User: How can an antibody grip a site that mixes long, charged side chains with small residues and exposed backbone? The target is a putative bacterial succinyl-CoA:3-ketoacid coenzyme A transferase subunit B.

Target: MIRAKKVNLTILGAMEVSENGDIANWKIPGKMVKGMGGAMDLVASADNIIVAMQHVNKAGESKLLPACTLPLTGVRCVKKIVTELAVLDVLPEGGFKLLERVPGVSVEEIKAATAGKLIIEGEIPEMVF

Starting Fv, numbered sequentially along each chain: VH: QVQLVQSGAEVKKPGASVKVSCKASGYDFTFRSIHWVRQAPGQGLEWMGYIGTKNGYTKYHQNFKDRVTMTRDTSISTAYMELSRLRSDDTAVYYCARLKKEEDYQTGMDYWGQGTTVTVSS VL: DIVMSQSPSSLSASVGDRVTITCKSSQSLYYSDDNKNDLAWYQQKPGKSPKLLIYWADKLESGVPDRFSGSGSGTDFTLTISSLQPEDFATYYCQQSLDDYTFGQGTKLEIK

Predicted starting complex, target first:
């Protein structure tokens, strides 16, 4: 029997993500999860975590940080982030690698919005819709 | 005591630009974003946008996106709003206001500048 | 854009009256990150800057008299003045802070 291996892809919201892939106060649709106790079973079951989140809070403060300031719900587990400004990878060695920018969003805006280490290599394309 | 002090009244011609300043005191300027709100004579309050004072990140309301620039100088705890290509309907009082933080979340505007009257007339 | 609608546009009342002003939003103002309704109320007297009265729909700002109260959730909100005083002559604004920081059009309160 050839059993197709299930590819686990999980899309989460979050309050914060660090440049090392930590996640704080993540959300499953309609639910906020706080602290490590509530999130550990979800992290353990997920192969690939993509976070869809706001790049900045209502005050314009970055939610993509050098280190999280809120209780962690996952450690070193985030691989890709999609925000209202950009698409980024979290590199294994640390840092947010900028892959794409939302149409009309400049690289300078993304730099201002990103408090963690931002890695820019070459020309950054606009997302195609 | 928290205080926001704005620059004085301005009279401008259509097509010109105006730059209003807002100097903060009594708190760490970099801990709170500064919002800009205007009020035309006899009209309500109109939110224009904000600047994150620490990082310089800006968000503008769609109606002003092409004409407004918000900046700050953290060394003198001052925010600026510049509105270009002025029209007569830009005549208003322009306010700066500080975003409130409560329980580490942002809500409302707890301190306001005194307002700066900008008159645009030919 | 979240549209904020206030009613009434204006009203007259006597000292001692209970006054109610309503504010409706085009979409829910509940924000899961802070578990609050992101709605504020302001008072503005002629020639003066606005003053914050209520935040999170029902929390009284420090230094504001307790005759002011806020209530409501989701899309429907109310500011109440339980016993109107002469100094309450002003225009009142609601404001959402969920997405952009837009205001209602205002309610002018005149004291008879």
């Amino acid at each position: 029997m050839i059993r197709a291996k299930k590819v686990n892809l999980t899309i989460l919201g979050a309050m914060e993500v660090s440049e090392n892939g930590d996640i704080a106060n993540w959300k499953i649709p309609g639910k906020m999860v706080k602290g490590m106790g509530g999130a550990m079973d979800l992290v353990a079951s997920a192969d690939n975590i993509i976070v869809a989140m706001q790049h900045v809070n209502k005050a314009g403060e970055s939610k993509l940080l050098p280190a999280c300031t809120l209780p962690l719900t996952g450690v070193r587990c985030v691989k890709k982030i999609v925000t209202e400004l950009a698409v980024l990878d979290v590199l294994p060695e640390g840092g947010f690698k900028l892959l794409e920018r939302v149409p009309g969003v400049s690289v300078e805006e993304i730099k201002a919005a990103t408090a963690g280490k931002l890695i820019i290599e070459g020309e950054i394309p606009e997302m195609v819709f | 005591q928290v205080q926001l002090v704005q620059s004085g009244a301005e009279v401008k011609k259509p097509g010109a630009s105006v730059k209003v300043s807002c100097k903060a005191s009594g708190y760490d300027f970099t801990f709170r974003s500064i919002h800009w709100v205007r009020q035309a004579p006899g009209q309500g309050l109109e939110w224009m946008g904000y600047i994150g004072t620490k990082n310089g990140y800006t968000k503008y309301h769609q109606n002003f996106k092409d004409r407004v620039t918000m900046t700050r100088d953290t060394s003198i705890s001052t925010a600026y709003m510049e509105l270009s290509r002025l029209r007569s309907d830009d005549t208003a009082v322009y306010y700066c206001a500080r975003l409130k933080k409560e329980e580490d979340y942002q809500t409302g505007m707890d301190y306001w500048g005194q307002g700066t009257t900008v008159t645009v007339s030919s | 854009d979240i549209v904020m609608s206030q009613s009434p546009s204006s009203l007259s009342a006597s000292v001692g009256d209970r006054v109610t002003i309503t504010c409706k939003s085009s979409q829910s103002l509940y924000y899961s990150d802070d578990n609050k309704n992101d709605l504020a109320w302001y008072q503005q007297k002629p020639g003066k800057s606005p003053k914050l009265l209520i935040y999170w729909a029902d929390k009284l700002e420090s230094g504001v008299p307790d005759r002011f109260s806020g209530s409501g959730s989701g899309t429907d909100f109310t500011l109440t003045i339980s016993s109107l005083q002469p100094e309450d002559f002003a225009t009142y604004y609601c404001q959402q802070s969920l997405d952009d920081y837009t205001f209602g059009q205002g309610t002018k309160l005149e004291i008879k």

Expert: Charges and polar groups that give up water generally need new partners, and shapes must match. All structures and outcomes here are computed, not measured.

User: Heavy-chain Gln106 rests against target Lys58 and Ala59, its backbone hydrogen-bonding to the lysine. After Q106W, does the antibody bind more or less avidly?

Expert: More avidly, the prediction suggests, so this becomes the parent for the next trial. Tryptophan touches both residues plus target Glu61. Its broader surface may outweigh losing that hydrogen bond and the salt bridge from heavy-chain Lys101 to Glu61.

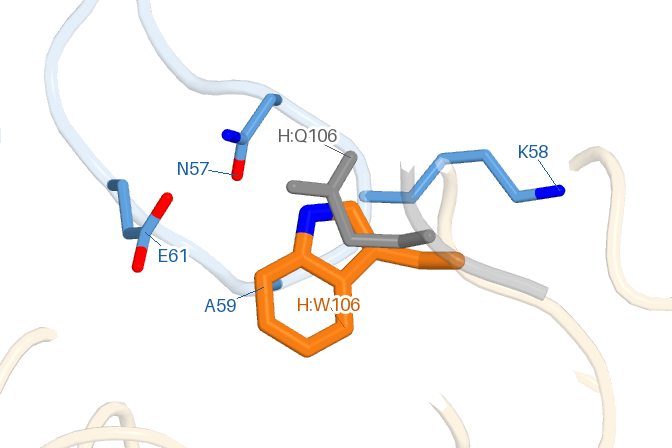
Heavy-chain Q106W near target Lys58, Ala59 and Glu61, with the old side chain gray, the new orange and the target blue. Each close-up shows one of several predicted models, with close polar atoms joined by dashes; some don't hold up in repeat predictions, and the text doesn't count them.

User: Heavy-chain Asn55 hydrogen-bonds to the target backbone at Gly60 and Ala112. How would you describe the impact of N55I?

Expert: Negative, by prediction. Isoleucine's side chain cannot make those bonds and only grazes the target, which probably explains the decline. Heavy-chain Tyr50 also loses its bond to target Gly60.

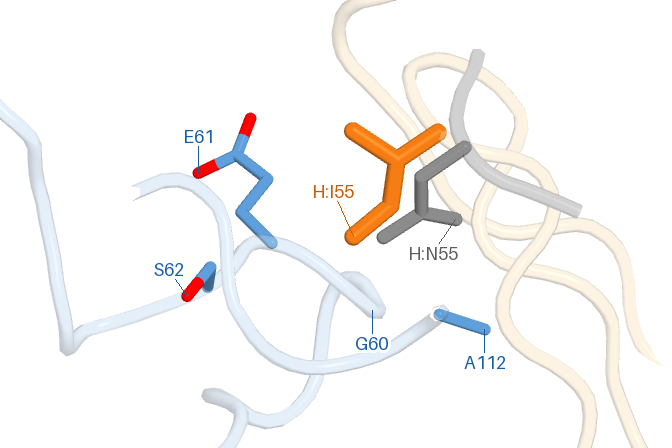
Heavy-chain N55I near target Gly60, Ser62 and Ala112.

User: Light-chain Ser97 hydrogen-bonds through its backbone to target Lys58. Could S97T give a tighter hold?

Expert: No, the predicted hold stays similar, and the parent stands. Threonine makes the same bond, which presumably depends little on the side chain.

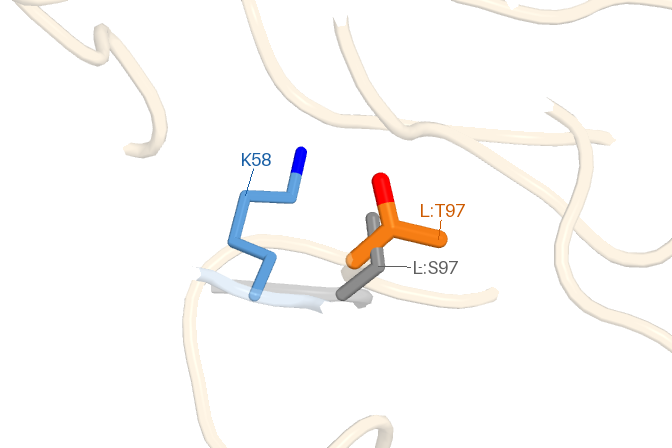
Light-chain S97T beside target Lys58.

User: Heavy-chain Tyr57 lies against target Val56, Gly60, Ala112 and Ala113. Is binding more or less avid after Y57R?

Expert: Far less avid, as modelled. No reliable bound arrangement emerges, so new contacts are unknown. A flexible, charged side chain probably suits this largely nonpolar patch poorly.

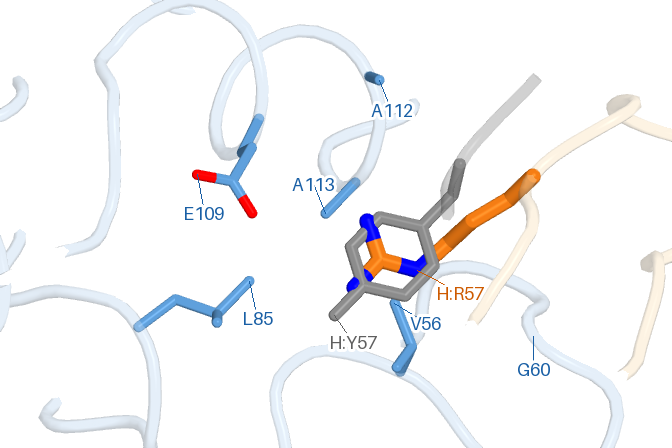
Heavy-chain Y57R near target Val56, Gly60, Ala112 and Ala113.

User: Heavy-chain Leu99 touches target Ala59, while light-chain Ser32 has no steady partner. What is the impact of heavy-chain L99V + light-chain S32T?

Expert: Negative, the prediction says. Threonine hydrogen-bonds to target Lys27, but the shorter valine scarcely reaches Ala59. Lost packing may be responsible, though neither swap is tested alone.

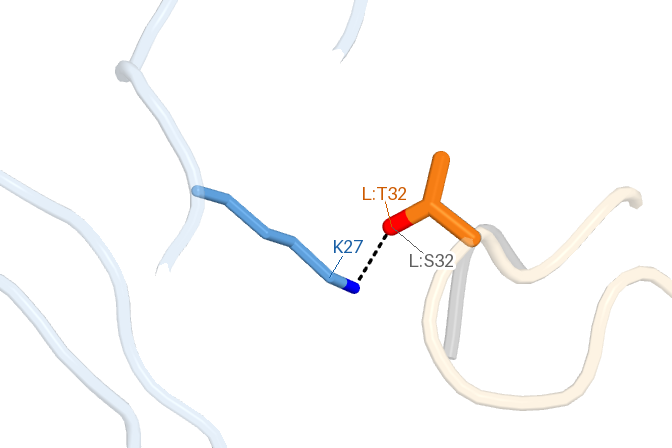
Light-chain S32T beside target Lys27.

User: Heavy-chain Phe31 makes no lasting contact, and light-chain Tyr31 leans on target Lys58. Could heavy-chain F31K + light-chain Y31D tighten the hold?

Expert: Yes, a tighter hold is predicted, and both swaps enter the parent. Aspartate forms a salt bridge with Lys58, while the new lysine finds no steady partner. Charge pairing is a plausible reason, but the trial cannot apportion credit.

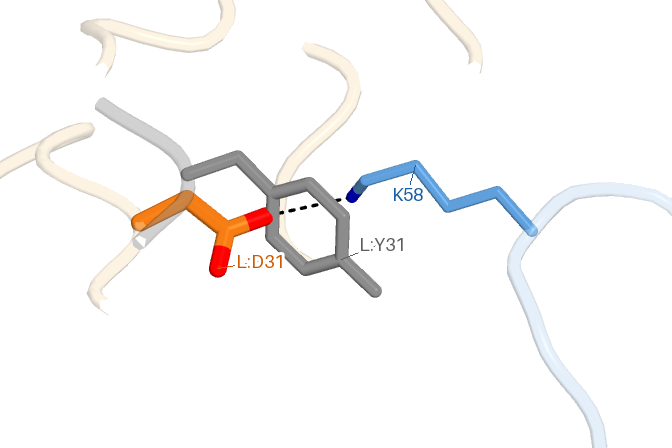
Light-chain Y31D beside target Lys58.

User: Heavy-chain Tyr50 covers target Ala59 and Gly60; light-chain Asn35 lacks a stable contact. After heavy-chain Y50H + light-chain N35Y, is binding more or less avid?

Expert: Less avid, by prediction. The new tyrosine meets target Lys31, but histidine only brushes target Lys58, Ala59 and Gly60. Its smaller ring may fit loosely, although either swap could contribute.

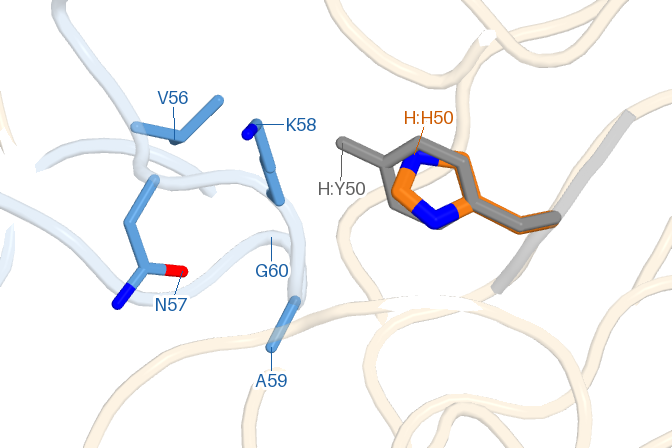
Heavy-chain Y50H near target Lys58, Ala59 and Gly60.

User: Light-chain Leu98 just grazes target Lys58. How would you describe the impact of L98E?

Expert: Negligible, as computed, so the parent stays. Glutamate gains a salt bridge to Lys58, perhaps redundant because light-chain Asp31 and Asp38 already pair with it.

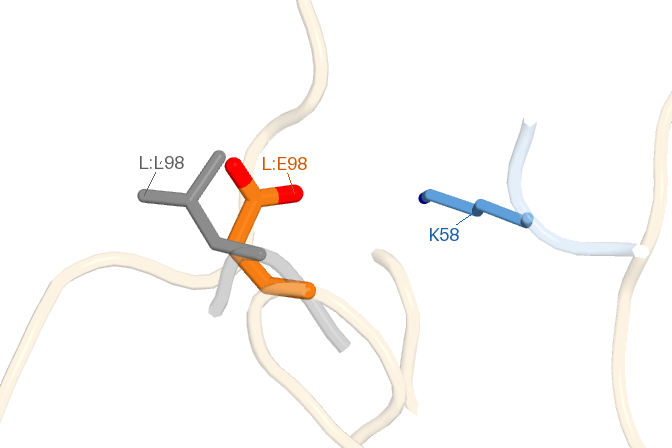
Light-chain L98E beside target Lys58.

User: Heavy-chain Leu99 sits against target Ala59. Could L99F give a tighter hold?

Expert: No, a much looser one is predicted. Phenylalanine contacts target Lys58 instead, suggesting that the bulky ring cannot fit where leucine does.

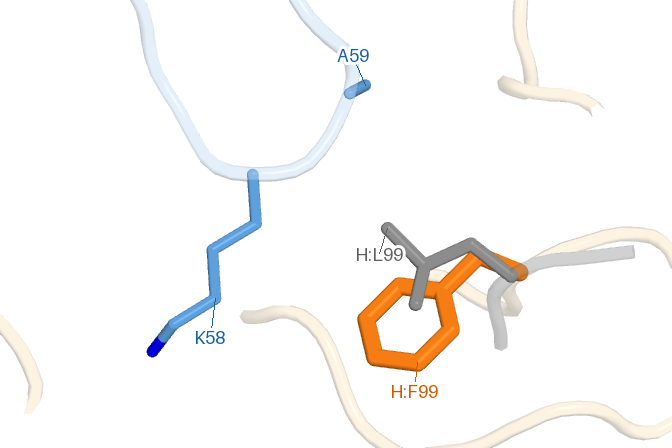
Heavy-chain L99F near target Lys58 and Ala59.

User: Heavy-chain Gly52 hardly reaches target Ala59. After G52N, does the antibody bind more or less avidly?

Expert: More avidly, as modelled, and this becomes the parent. Asparagine hydrogen-bonds to the Ala59 backbone and rests on target Gly60. Heavy-chain Ser33 also bonds to that backbone, while heavy-chain Trp106 stops packing against target Lys58. Satisfying exposed backbone probably drives the gain.

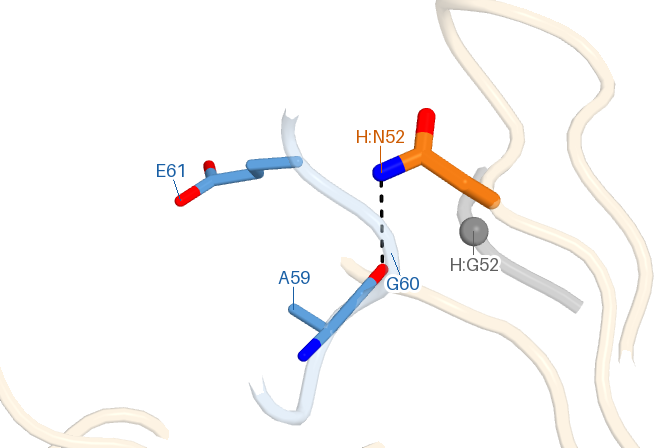
Heavy-chain G52N near target Ala59, Gly60 and Glu61.

User: Heavy-chain Tyr57 spans target Val56, Gly60, Ala112 and Ala113. What impact does Y57T have?

Expert: A strongly negative one is expected. Threonine merely skims them, probably being too short to replace the ring. Heavy-chain Asn55 and Lys65 also lose their bonds to the target backbone at Ala112 and Gly104, respectively.

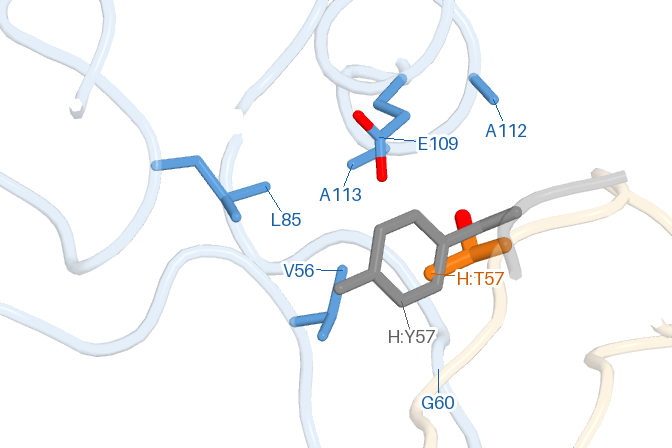
Heavy-chain Y57T near target Val56, Gly60, Ala112 and Ala113.

User: Heavy-chain Tyr50 lies over target Ala59 and Gly60, hydrogen-bonding to the latter's backbone. Could Y50R tighten the hold?

Expert: No, the modelled hold is far looser. Arginine still touches Ala59 and bonds to the target backbone at Asn57 and Lys58, but neither it nor heavy-chain Tyr57 packs against Gly60. The new bonds apparently cannot replace the ring's fit.

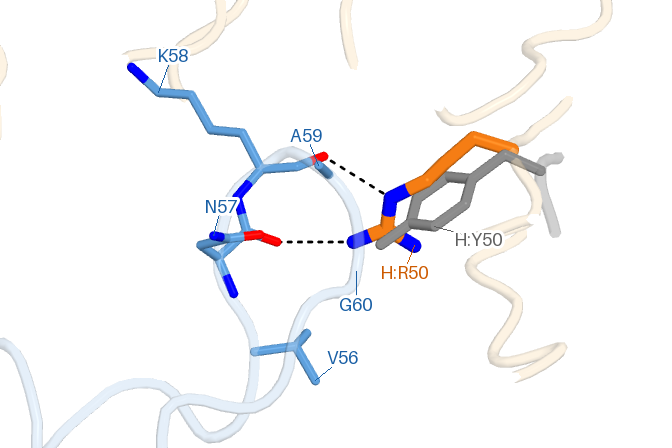
Heavy-chain Y50R near target Asn57, Lys58, Ala59 and Gly60.

User: Heavy-chain Asn52 bonds to target Ala59 and touches Gly60, while heavy-chain Leu99 presses on Ala59. Is binding more or less avid after N52H + L99I?

Expert: Far less avid, by prediction. Histidine contacts target Ala59, Gly60 and Glu61 without the backbone bond, and isoleucine makes only glancing contact. Either loss could matter.

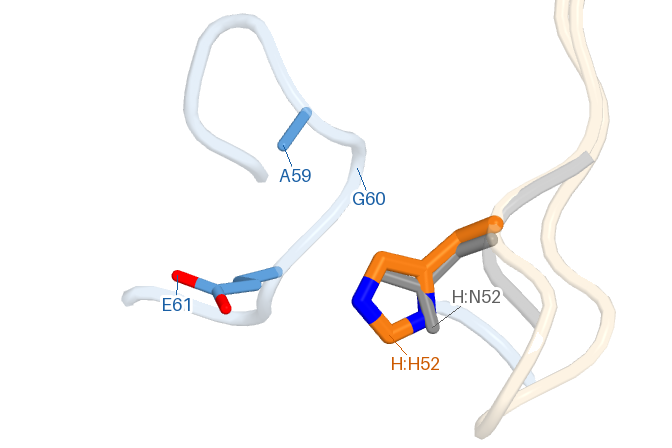
Heavy-chain N52H near target Ala59, Gly60 and Glu61.

User: Heavy-chain Tyr57 bridges target Val56 and Gly60 to the helical Ala112 and Ala113. How would you describe the impact of Y57I?

Expert: Strongly negative, as computed. Isoleucine keeps only the alanines, and other losses include the salt bridge from light-chain Asp31 to target Lys58. Hydrophobicity without the ring's reach seems insufficient.

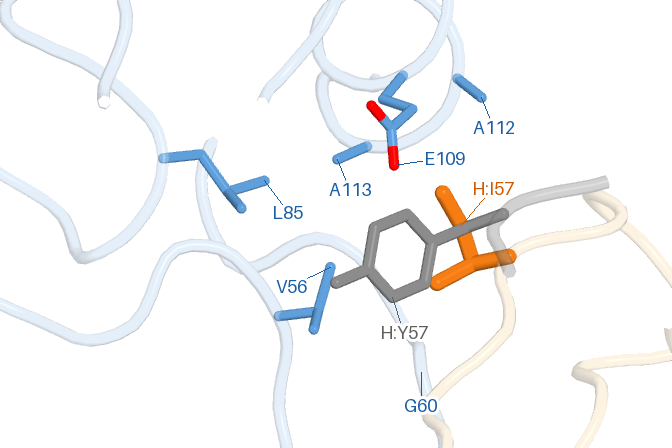
Heavy-chain Y57I near target Val56, Gly60, Ala112 and Ala113.

User: Heavy-chain Asp28 has no consistent target contact. Could D28T give a tighter hold?

Expert: No, the predicted hold stays similar, leaving the parent unchanged. Threonine finds no partner either, probably being too distant.

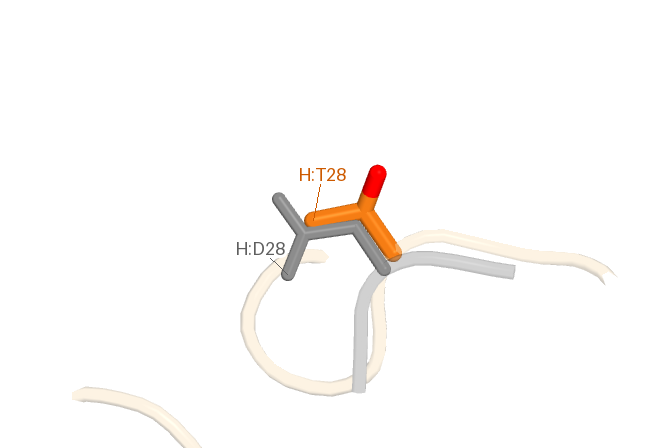
Heavy-chain D28T, with no target residue close enough to draw.

User: Heavy-chain Y57D replaces the ring on target Val56, Gly60, Ala112 and Ala113. Is binding more or less avid?

Expert: Far less avid, the prediction suggests, and the antibody cannot be placed with confidence. Short, charged aspartate probably cannot cover this patch.

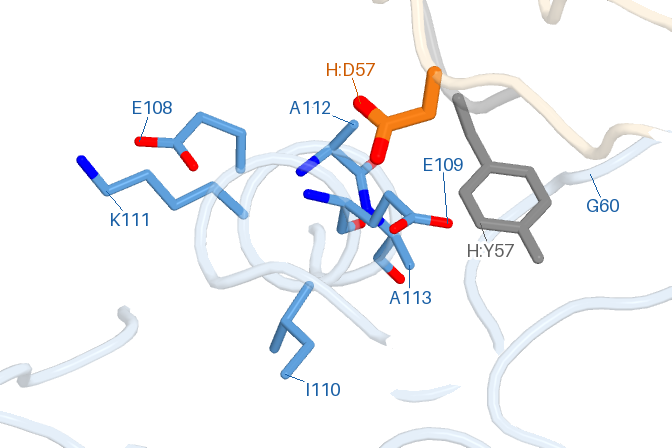
Heavy-chain Y57D laid onto the parent's pose, near target Gly60, Glu109, Ala112 and Ala113.

User: Heavy-chain Thr58 brushes target Glu109, and heavy-chain Trp106 rests on target Ala59 and Glu61. What is the impact of T58R + W106Y?

Expert: Negligible, by prediction, so neither is kept. Arginine still only brushes Glu109; tyrosine preserves the packing and hydrogen-bonds to Glu61. Heavy-chain Lys65 loses its bond to target Gly104. Either ring may serve, though the swaps could offset each other.

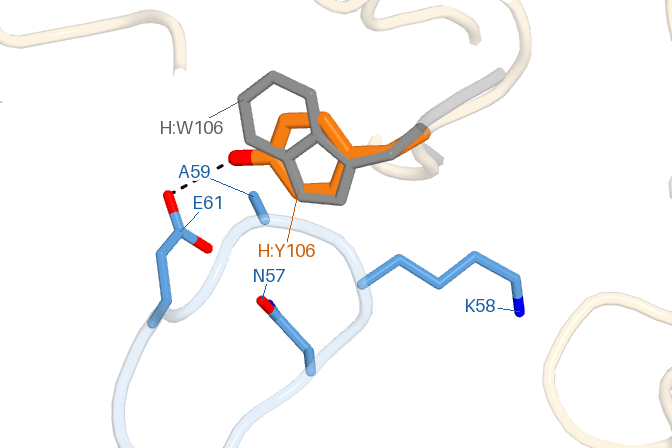
Heavy-chain W106Y near target Lys58, Ala59 and Glu61.

User: Which design is best overall?

Expert: The one carrying heavy-chain F31K + G52N + Q106W and light-chain Y31D. It is predicted to bind far better than the start, with a confidently modelled interface.

Its sequence: VH: QVQLVQSGAEVKKPGASVKVSCKASGYDFTKRSIHWVRQAPGQGLEWMGYINTKNGYTKYHQNFKDRVTMTRDTSISTAYMELSRLRSDDTAVYYCARLKKEEDYWTGMDYWGQGTTVTVSS VL: DIVMSQSPSSLSASVGDRVTITCKSSQSLYDSDDNKNDLAWYQQKPGKSPKLLIYWADKLESGVPDRFSGSGSGTDFTLTISSLQPEDFATYYCQQSLDDYTFGQGTKLEIK

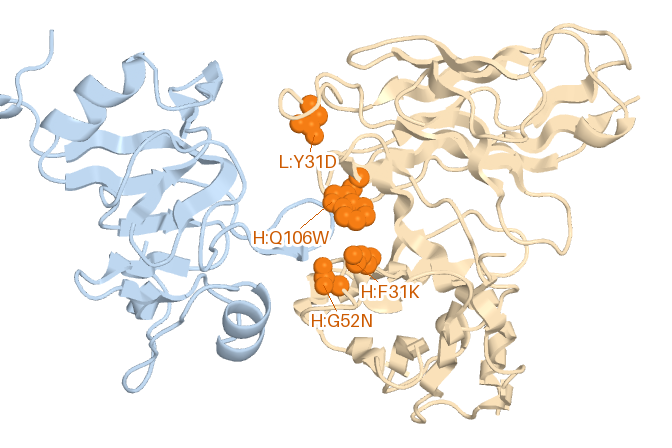
The whole final complex, with the target pale blue, the binder pale orange and side chains that differ from the start as orange spheres.

User: What does this target want from a binder?

Expert: The predictions favor a close fit around target Lys58, Ala59 and Gly60. The lysine takes acidic partners, light-chain Asp31 and Asp38, while the backbone of this stretch takes hydrogen bonds from heavy-chain Ser33, Tyr50, Asn52 and Asn55 and light-chain Tyr101.

For packing, they favor heavy-chain tyrosines at 50 and 57, leucine at 99 and an aromatic ring at 106. They argue against charged or smaller replacements for those tyrosines, phenylalanine at heavy-chain 99, and giving up the asparagines' bonds. Yet another acid beside target Lys58 appears to add little.